# Engineering an antibody Fv against ribonuclease VapC

The target is ribonuclease VapC: MIFDTSFVIDVMAGETKAVEKLKEVIKNGEPEIVTAPTIFELFSGLAQSSKPELERKKILSALSRMTVWHLEAEAAERGGEVDGLLIKSGNQIDPIDSMIAGIAFSKGEKILTRDKHFSKVAGLKTESW

The starting Fv, numbered sequentially along each chain, is: VH: EVQLLESGGGLVQPGGSLRLSCAASGFFFYFYLMSWVRQAPGKGLEWVSAIRGPSGSPYYADSVKGRFTISRDNSKNTLYLQMNSLRDEDTAVYYCAKGASASNSLSLGDWGQGTLVTVSS VL: DIQMTQSPSSLSASVGDRVTITCQASQDNGDDVNWYQQRPGKAPKLLIFETTNLQTGVPSRFSGSGSGTDFTFTISSLQPEDIATYYCQQDDAKTSTFGQGTKLEIK

This is the structural model for those sequences.
């Protein structure tokens, strides 16, 4: 299960539904996956923070249990195609989310997300918390 | 503990301008959707505007498009609403609100106490 | 522009009663609905998100259901502290619309 950026942040914030969902993923023996694009977003946010040292510790702690999947060439190709087609059709999403979708397609993996913008990506499997 | 404190309300004449601020604390401000919701005296809630966390993409209700501008300063944990060309119907309490999740959902989980804007000659 | 029509506009009920409030969207965009409580003189409080999900710290007597254009909010056993105005809200990906509100009073 690929965790999107919003799920990771909600877990860090101690949001009850996110924490309960994380426990369910662990109980079911599903892999806890974070992508390099999500890590990029987290550290971009950290750099803009008023409290970077405290927030860095929280981010590193949250990531410590997760498997990192990278944006490999095949995933980048798939993500770029998703991004370009959505722009052409007037349904542009954040490029970071297009990259996450590319990784999900290349690995045949589901994304855990509440963001409705992933519904614009044809064939993408999602689950909510 | 999430805290949202609105300021900048007051009395203004029709056609005038006002800038609202919302000081935020207790959460990782950059990642969350922030929104303004208003309530005219004795009336219901009206969604006014939202600004997305990572993208900074702003969205507006039709009633305020072209007159109001939402913005944020992530380094100061502050949300703004610039209100121009004010009308009598803009008279309301303006609430600052935070998305309940870091998602792009407009589920508003935390609210300030509001600031009163009165548009009157 | 989606319109959200709430029914009833006001309601009077006794402690212990089952209370039902409905909300109808002007069209089906596949969007969820959120529900808020606003007590007199207070800011609104989120009770239900994504049509059926209870917000943390909200009593289990509150529930939500529905799909398409028709959404329902229920208080299974009305309590004295539930005096408030209740609002539905359509959660579109970009914009939002509140219903006009339902004022709930205790007999």
């Amino acid at each position: 299960m690929i965790f999107d950026t919003s799920f990771v942040i909600d877990v860090m914030a101690g949001e009850t539904k996110a924490v309960e969902k994380l426990k369910e993923v662990i109980k079911n023996g599903e892999p806890e996956i974070v992508t390099a694009p999500t890590i990029f977003e987290l550290f971009s946010g950290l750099a803009q923070s008023s409290k970077p040292e405290l927030e860095r510790k929280k981010i590193l702690s949250a990531l410590s249990r997760m498997t990192v999947w990278h944006l490999e060439a095949e995933a980048a190709e798939r993500g770029g195609e998703v991004d370009g087609l959505l722009i052409k059709s007037g349904n542009q999403i954040d490029p970071i989310d297009s990259m996450i979708a590319g990784i999900a397609f290349s690995k045949g993996e589901k994304i855990l997300t509440r963001d409705k913008h992933f519904s614009k990506v044809a064939g993408l499997k999602t689950e909510s918390w | 503990e999430v805290q949202l404190l609105e300021s900048g309300g007051g009395l203004v004449q029709p056609g005038g301008s006002l800038r609202l601020s919302c000081a935020a604390s207790g959460f990782f401000f950059y990642f969350y959707l922030m929104s303004w919701v208003r309530q005219a005296p004795g009336k219901g809630l009206e969604w006014v505007s939202a600004i997305r966390g990572p993208s900074g993409s702003p969205y507006y209700a039709d009633s305020v498009k072209g007159r109001f501008t939402i913005s944020r300063d992530n380094s100061k944990n502050t949300l703004y609403l610039q209100m121009n060309s004010l009308r009598d119907e803009d008279t309301a309490v303006y609430y600052c609100a935070k998305g309940a999740s870091a998602s792009n959902s407009l589920s508003l989980g935390d609210w300030g106490q509001g600031t009163l804007v009165t548009v009157s000659s | 522009d989606i319109q959200m029509t709430q029914s009833p506009s006001s309601l009077s009920a006794s402690v212990g009663d089952r209370v039902t409030i409905t909300c109808q969207a002007s069209q089906d965009n596949g969007d969820d609905v959120n529900w808020y409580q606003q007590r007199p003189g207070k800011a609104p409080k989120l009770l239900i998100f994504e049509t059926t999900n209870l917000q943390t710290g909200v009593p289990s007597r509150f529930s939500g259901s529905g799909s398409g254009t028709d959404f329902t909010f229920t208080i299974s056993s009305l309590q004295p502290e539930d005096i408030a105005t209740y609002y539905c809200q359509q959660d579109d990906a970009k914009t939002s619309t509140f219903g006009q509100g339902t004022k709930l009073e205790i007999k």

All structures and binding outcomes described here are computed predictions rather than experimental measurements.

## Variant 1: heavy F28S

The starting design is the first template. Its heavy F28, in CDR-H1, packs against target E55. Changing it to serine is predicted to impair binding. Serine forms a hydrogen bond to E55, but this apparently cannot replace the ring's nonpolar surface.

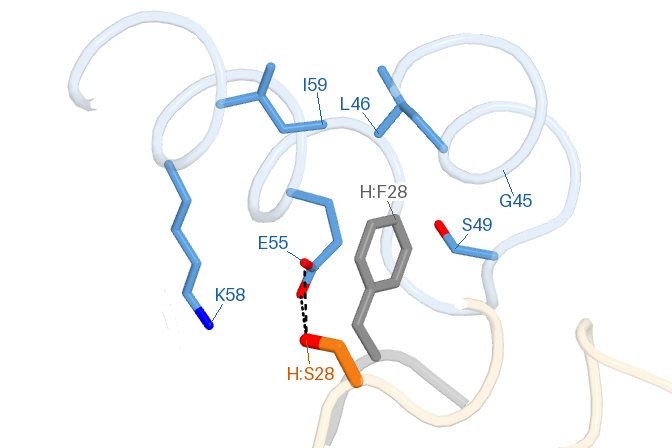
Heavy F28S near target L46, E55 and I59, with the old side chain gray, the new one orange and target residues blue. The close-ups each come from a single predicted structure, whose polar contacts are dashed; some don't hold up in repeat predictions, and the text doesn't count them.

## Variant 2: heavy A102K and light F49D

Heavy A102, in CDR-H3, rests on target S6 and I9, and its backbone hydrogen-bonds to D10. Light F49, a framework residue, lies against target K17 and R114. With lysine and aspartate in their places, the design ranks far worse. No reliable binding pose emerges. Lysine may crowd the site and aspartate may sacrifice useful packing, but their effects cannot be separated.

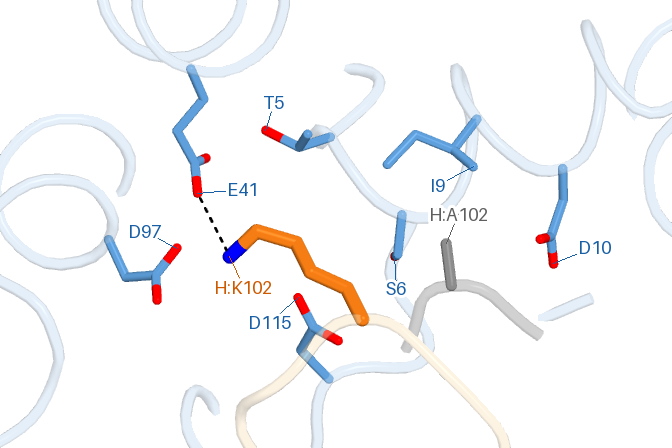
Heavy A102K near target S6, I9 and D10.

## Variant 3: heavy S103H

Heavy S103, in CDR-H3, touches target R114. A histidine here leaves the ranking essentially unchanged, and the template stays. The ring contacts target R114 and D115 and hydrogen-bonds to the R114 backbone. The cost of shedding water from these polar groups may offset the added contacts.

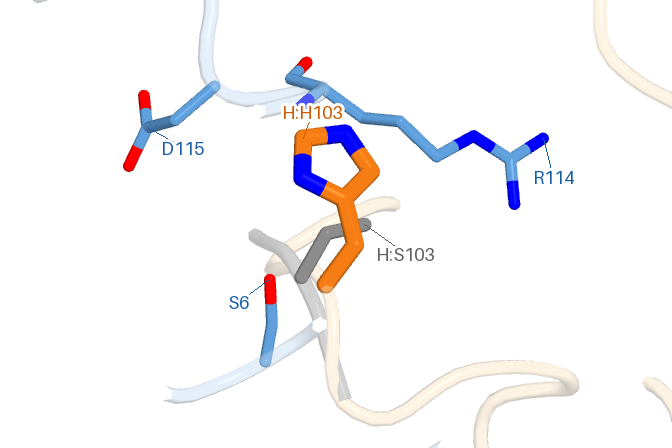
Heavy S103H with target S6, R114 and D115.

## Variant 4: heavy F28H

Histidine replaces the phenylalanine that contacts target E55. The result is a large predicted loss. The complex cannot be modelled with confidence, suggesting that a smaller, polar ring is a poor substitute for a hydrophobic one.

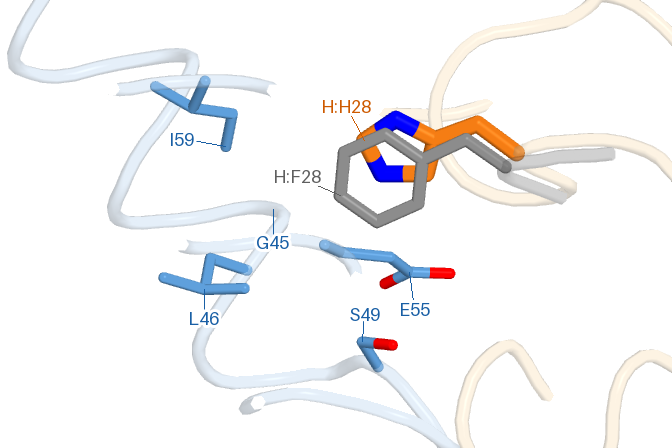
Heavy F28H laid onto the template's pose, near target L46, E55 and I59.

## Variant 5: heavy S103A

This change removes the hydroxyl from the serine beside target R114. The variant ranks higher and becomes the template. Alanine keeps the R114 contact. Serine had no predicted hydrogen bond to the target, so the gain may come from no longer holding an unpaired polar group at the interface.

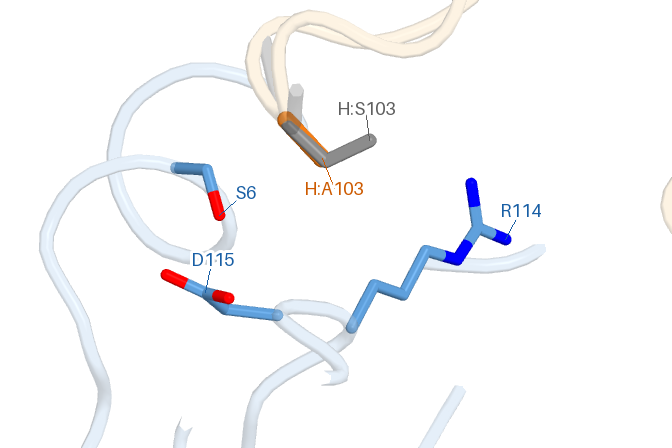
Heavy S103A beside target S6, R114 and D115.

## Variant 6: heavy Y30L and A103G

In the current template, heavy Y30 of CDR-H1 lies across target G45, L46, S49 and E55 and hydrogen-bonds to E55, while heavy A103 touches R114. Leucine and glycine at these positions make a much poorer predicted binder.

L30 contacts only target G45 and Q48, and G103 merely grazes S6 and R114. Heavy S101 loses its hydrogen bond to target D10. New contacts, including a salt bridge from heavy R52 to target D115, do not compensate. Glycine may loosen CDR-H3, although either change could be responsible.

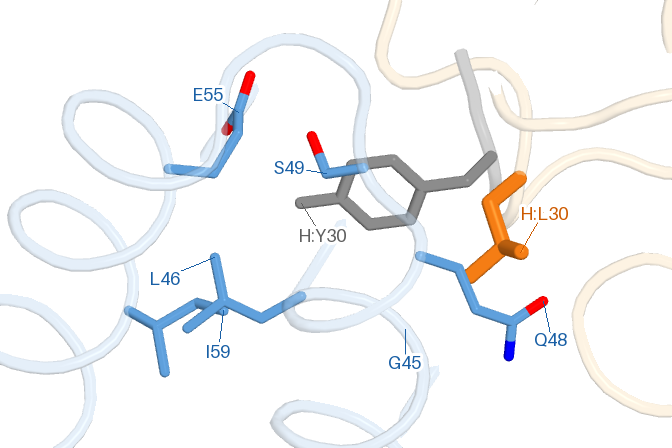
Heavy Y30L near target G45, Q48 and E55.

## Variant 7: heavy Y30N and light L54S

Asparagine replaces the tyrosine spanning target G45 to E55. Serine replaces light L54 of CDR-L2, whose backbone hydrogen-bonds to target K17. The pair ranks far lower. No dependable pose is found. Both changes trade nonpolar surface for small polar groups, which might weaken packing or alter the loops.

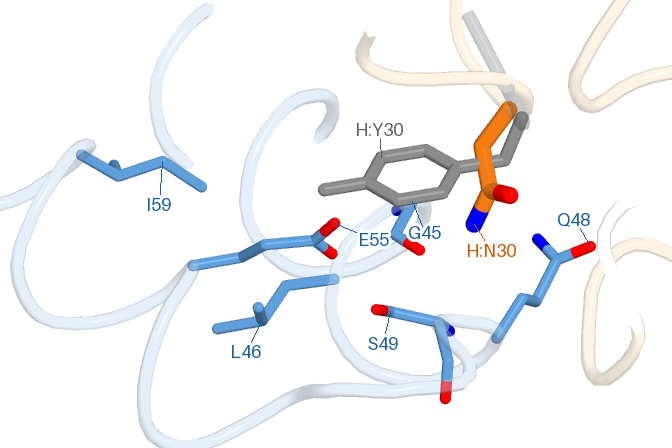
Heavy Y30N laid onto the template's pose, near target G45, L46 and E55.

## Variant 8: heavy Y30R and A103S

The same tyrosine becomes arginine, and the alanine against target R114 returns to serine. Together they are predicted to impair binding severely. The pose is left unresolved. Serine gives up an earlier gain, but the starting design holds its pose with it, so the long, charged arginine probably contributes.

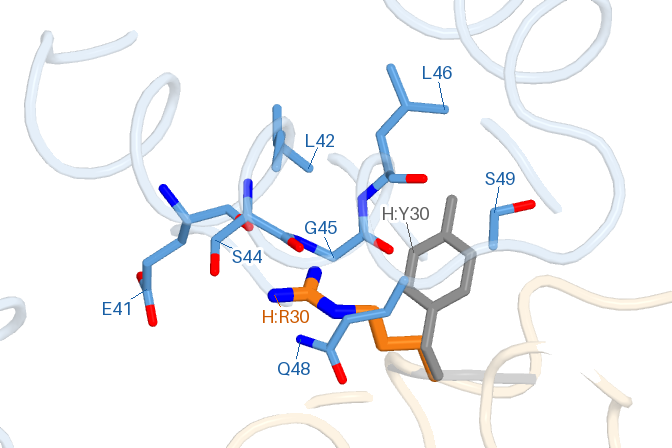
Heavy Y30R laid onto the template's pose, near target E41, G45 and Q48.

## Variant 9: heavy F28L and A102S

Heavy F28, now against target M12, E55 and K58, becomes leucine. Heavy A102, on target S6, I9 and D10, becomes serine. This variant ranks much worse. S102 keeps alanine's contacts and adds hydrogen bonds to D10 and the S6 backbone, while L28 retains only E55. Lost packing at heavy 28 is a plausible cause, though burying the new hydroxyl may also be costly.

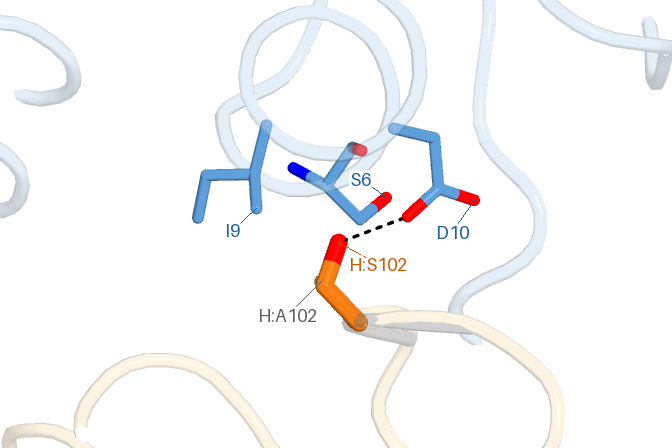
Heavy A102S with target S6, I9 and D10.

## Variant 10: heavy P54R

Heavy P54, in CDR-H2, makes no consistent contact with the target. Arginine here brings a predicted gain, and the template adopts it alongside A103. R54 forms salt bridges with target E41 and D115, so its reach and positive charge appear to suit this acidic patch. Heavy F28 also leaves target K58 and picks up I9, G45 and L46, which may help.

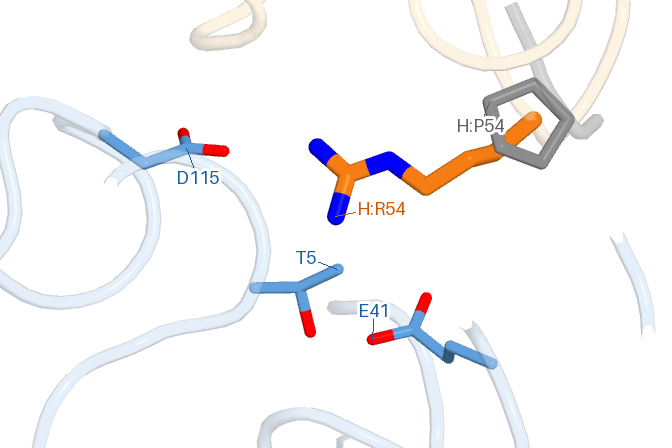
Heavy P54R with target T5, E41 and D115.

## Variant 11: heavy F31L

Heavy F31, in CDR-H1, covers target T5, I9, E41, L42 and G45. With leucine instead, the design ranks far lower. Only the I9 contact survives. The short, branched side chain seems unable to reach across to L42 and G45.

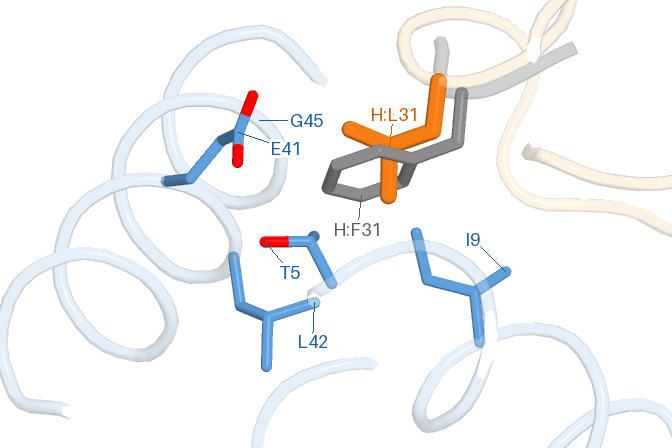
Heavy F31L with target I9, L42 and G45.

## Variant 12: heavy Y30V and F31M

Heavy Y30, which now touches target G45 and Q48, becomes valine. Heavy F31, spanning the patch around target I9 and L42, becomes methionine. The combination is a better predicted binder, and both changes join the template.

V30 keeps G45, and M31 holds I9, L42 and G45. Unbranched, flexible methionine may reach where leucine cannot. Neither change is tested alone, and the contacts do not explain the gain, since they become fewer and heavy F28 also loses target I9.

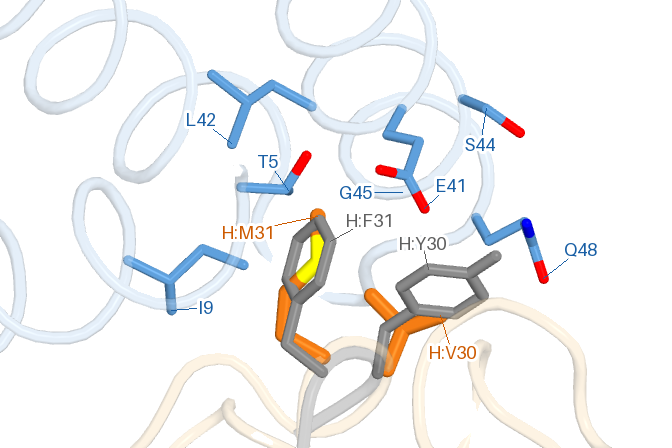
Heavy F31M and Y30V with target I9, L42, G45 and Q48.

## Variant 13: heavy S101K

Heavy S101, in CDR-H3, hydrogen-bonds to target D10. Changing it to lysine causes a large predicted loss. The lysine forms a salt bridge with target E15 instead, while light F49 and L54 lose target K17 and light T56 loses T16. The longer side chain appears to displace the light chain from this edge of the site.

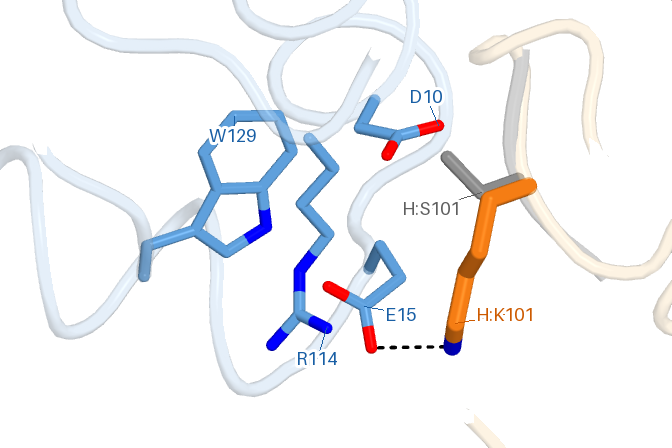
Heavy S101K near target D10, E15 and R114.

## Variant 14: heavy A102W

Tryptophan replaces the alanine that sits on target S6 and I9 and bonds to D10 through its backbone. The design ranks far below the template. W102 contacts S6, R114 and D115 but gives up I9 and D10. Despite new contacts elsewhere, heavy M31 loses target L42, heavy A103 loses R114 and light F49 loses K17. The ring is probably too large to let the loop seat.

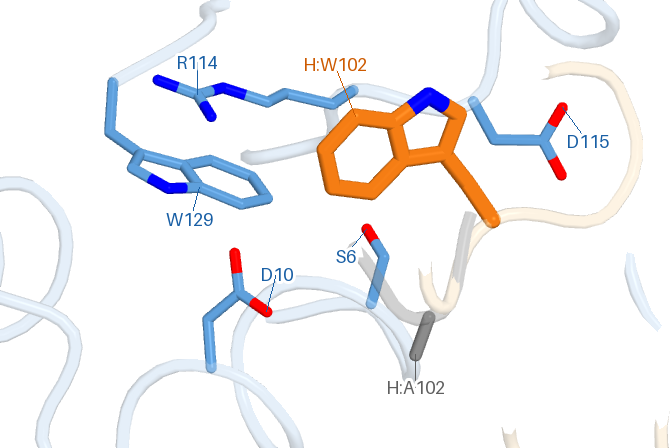
Heavy A102W near target S6, D10, R114 and D115, with the old binder laid onto the new pose.

## Variant 15: heavy F28N

Heavy F28 now nestles among target M12, G45, L46, E55 and I59. Asparagine in its place is predicted to impair binding greatly. No trustworthy pose results. As with serine and histidine, a polar side chain seems ill suited to this largely hydrophobic surface.

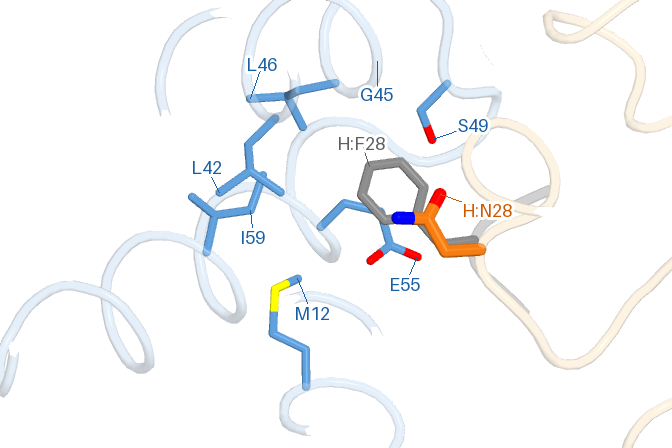
Heavy F28N laid onto the template's pose, near target M12, L46 and I59.

## Variant 16: heavy V30R and light F49R

Heavy V30 rests on target G45, and light F49 on target K17 and R114. With arginine at both, the variant ranks much lower.

R30 only brushes target E41 and Q48. R49 pairs with target E15 but comes close to the like charge of R114. Heavy R54 gains a salt bridge to target D97, yet heavy F28 loses M12 and L46, and heavy N74 loses its hydrogen bond to Q48. Repulsion and disturbed packing may both contribute.

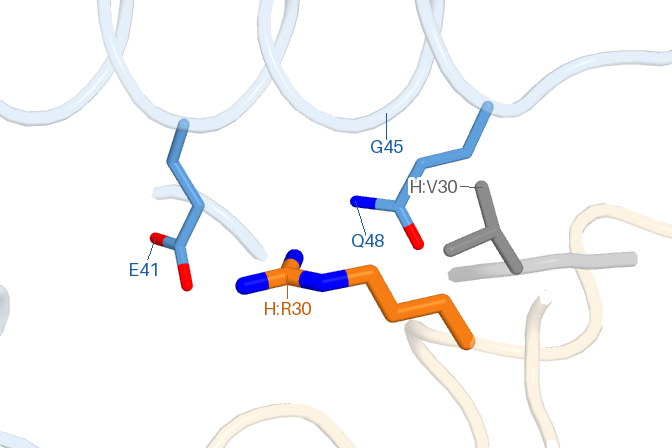
Heavy V30R near target E41, G45 and Q48.

## The resulting design

The best design is variant 12, carrying heavy Y30V, F31M, P54R and S103A. It ranks far better than the start, and its interface is predicted with confidence.

Its sequence is: VH: EVQLLESGGGLVQPGGSLRLSCAASGFFFVMYLMSWVRQAPGKGLEWVSAIRGRSGSPYYADSVKGRFTISRDNSKNTLYLQMNSLRDEDTAVYYCAKGASAANSLSLGDWGQGTLVTVSS VL: DIQMTQSPSSLSASVGDRVTITCQASQDNGDDVNWYQQRPGKAPKLLIFETTNLQTGVPSRFSGSGSGTDFTFTISSLQPEDIATYYCQQDDAKTSTFGQGTKLEIK

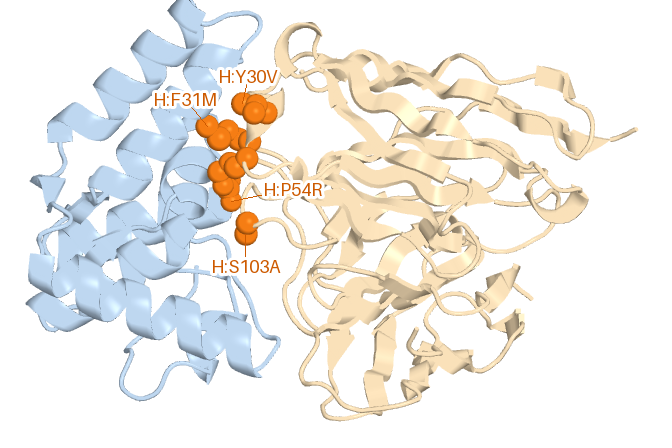
The final complex, with the target pale blue, the binder pale orange and side chains that differ from the start as orange spheres.

## What VapC wants from a binder

The predictions favor hydrophobic CDR-H1 side chains on the target's helices. Phenylalanine at heavy 28 covers target M12, L46 and I59. Heavy 31 needs to reach target I9, L42 and G45, as phenylalanine and methionine do. Heavy 30 accepts valine, at least beside M31.

In CDR-H3 they favor small residues: serine at heavy 101 to bond with target D10, alanine at 102 against S6 and I9, and alanine at 103 against R114. Positive charge is favored at heavy 54, where arginine pairs with target E41 in the final model. Light F49 is worth keeping against target K17 and R114, although its replacements are tested only in pairs.

The predictions argue against polar residues at heavy 28, leucine at 31, bulk at 101 or 102, and probably arginine at 30. They also disfavor gaining a hydrogen bond or salt bridge at the expense of established packing.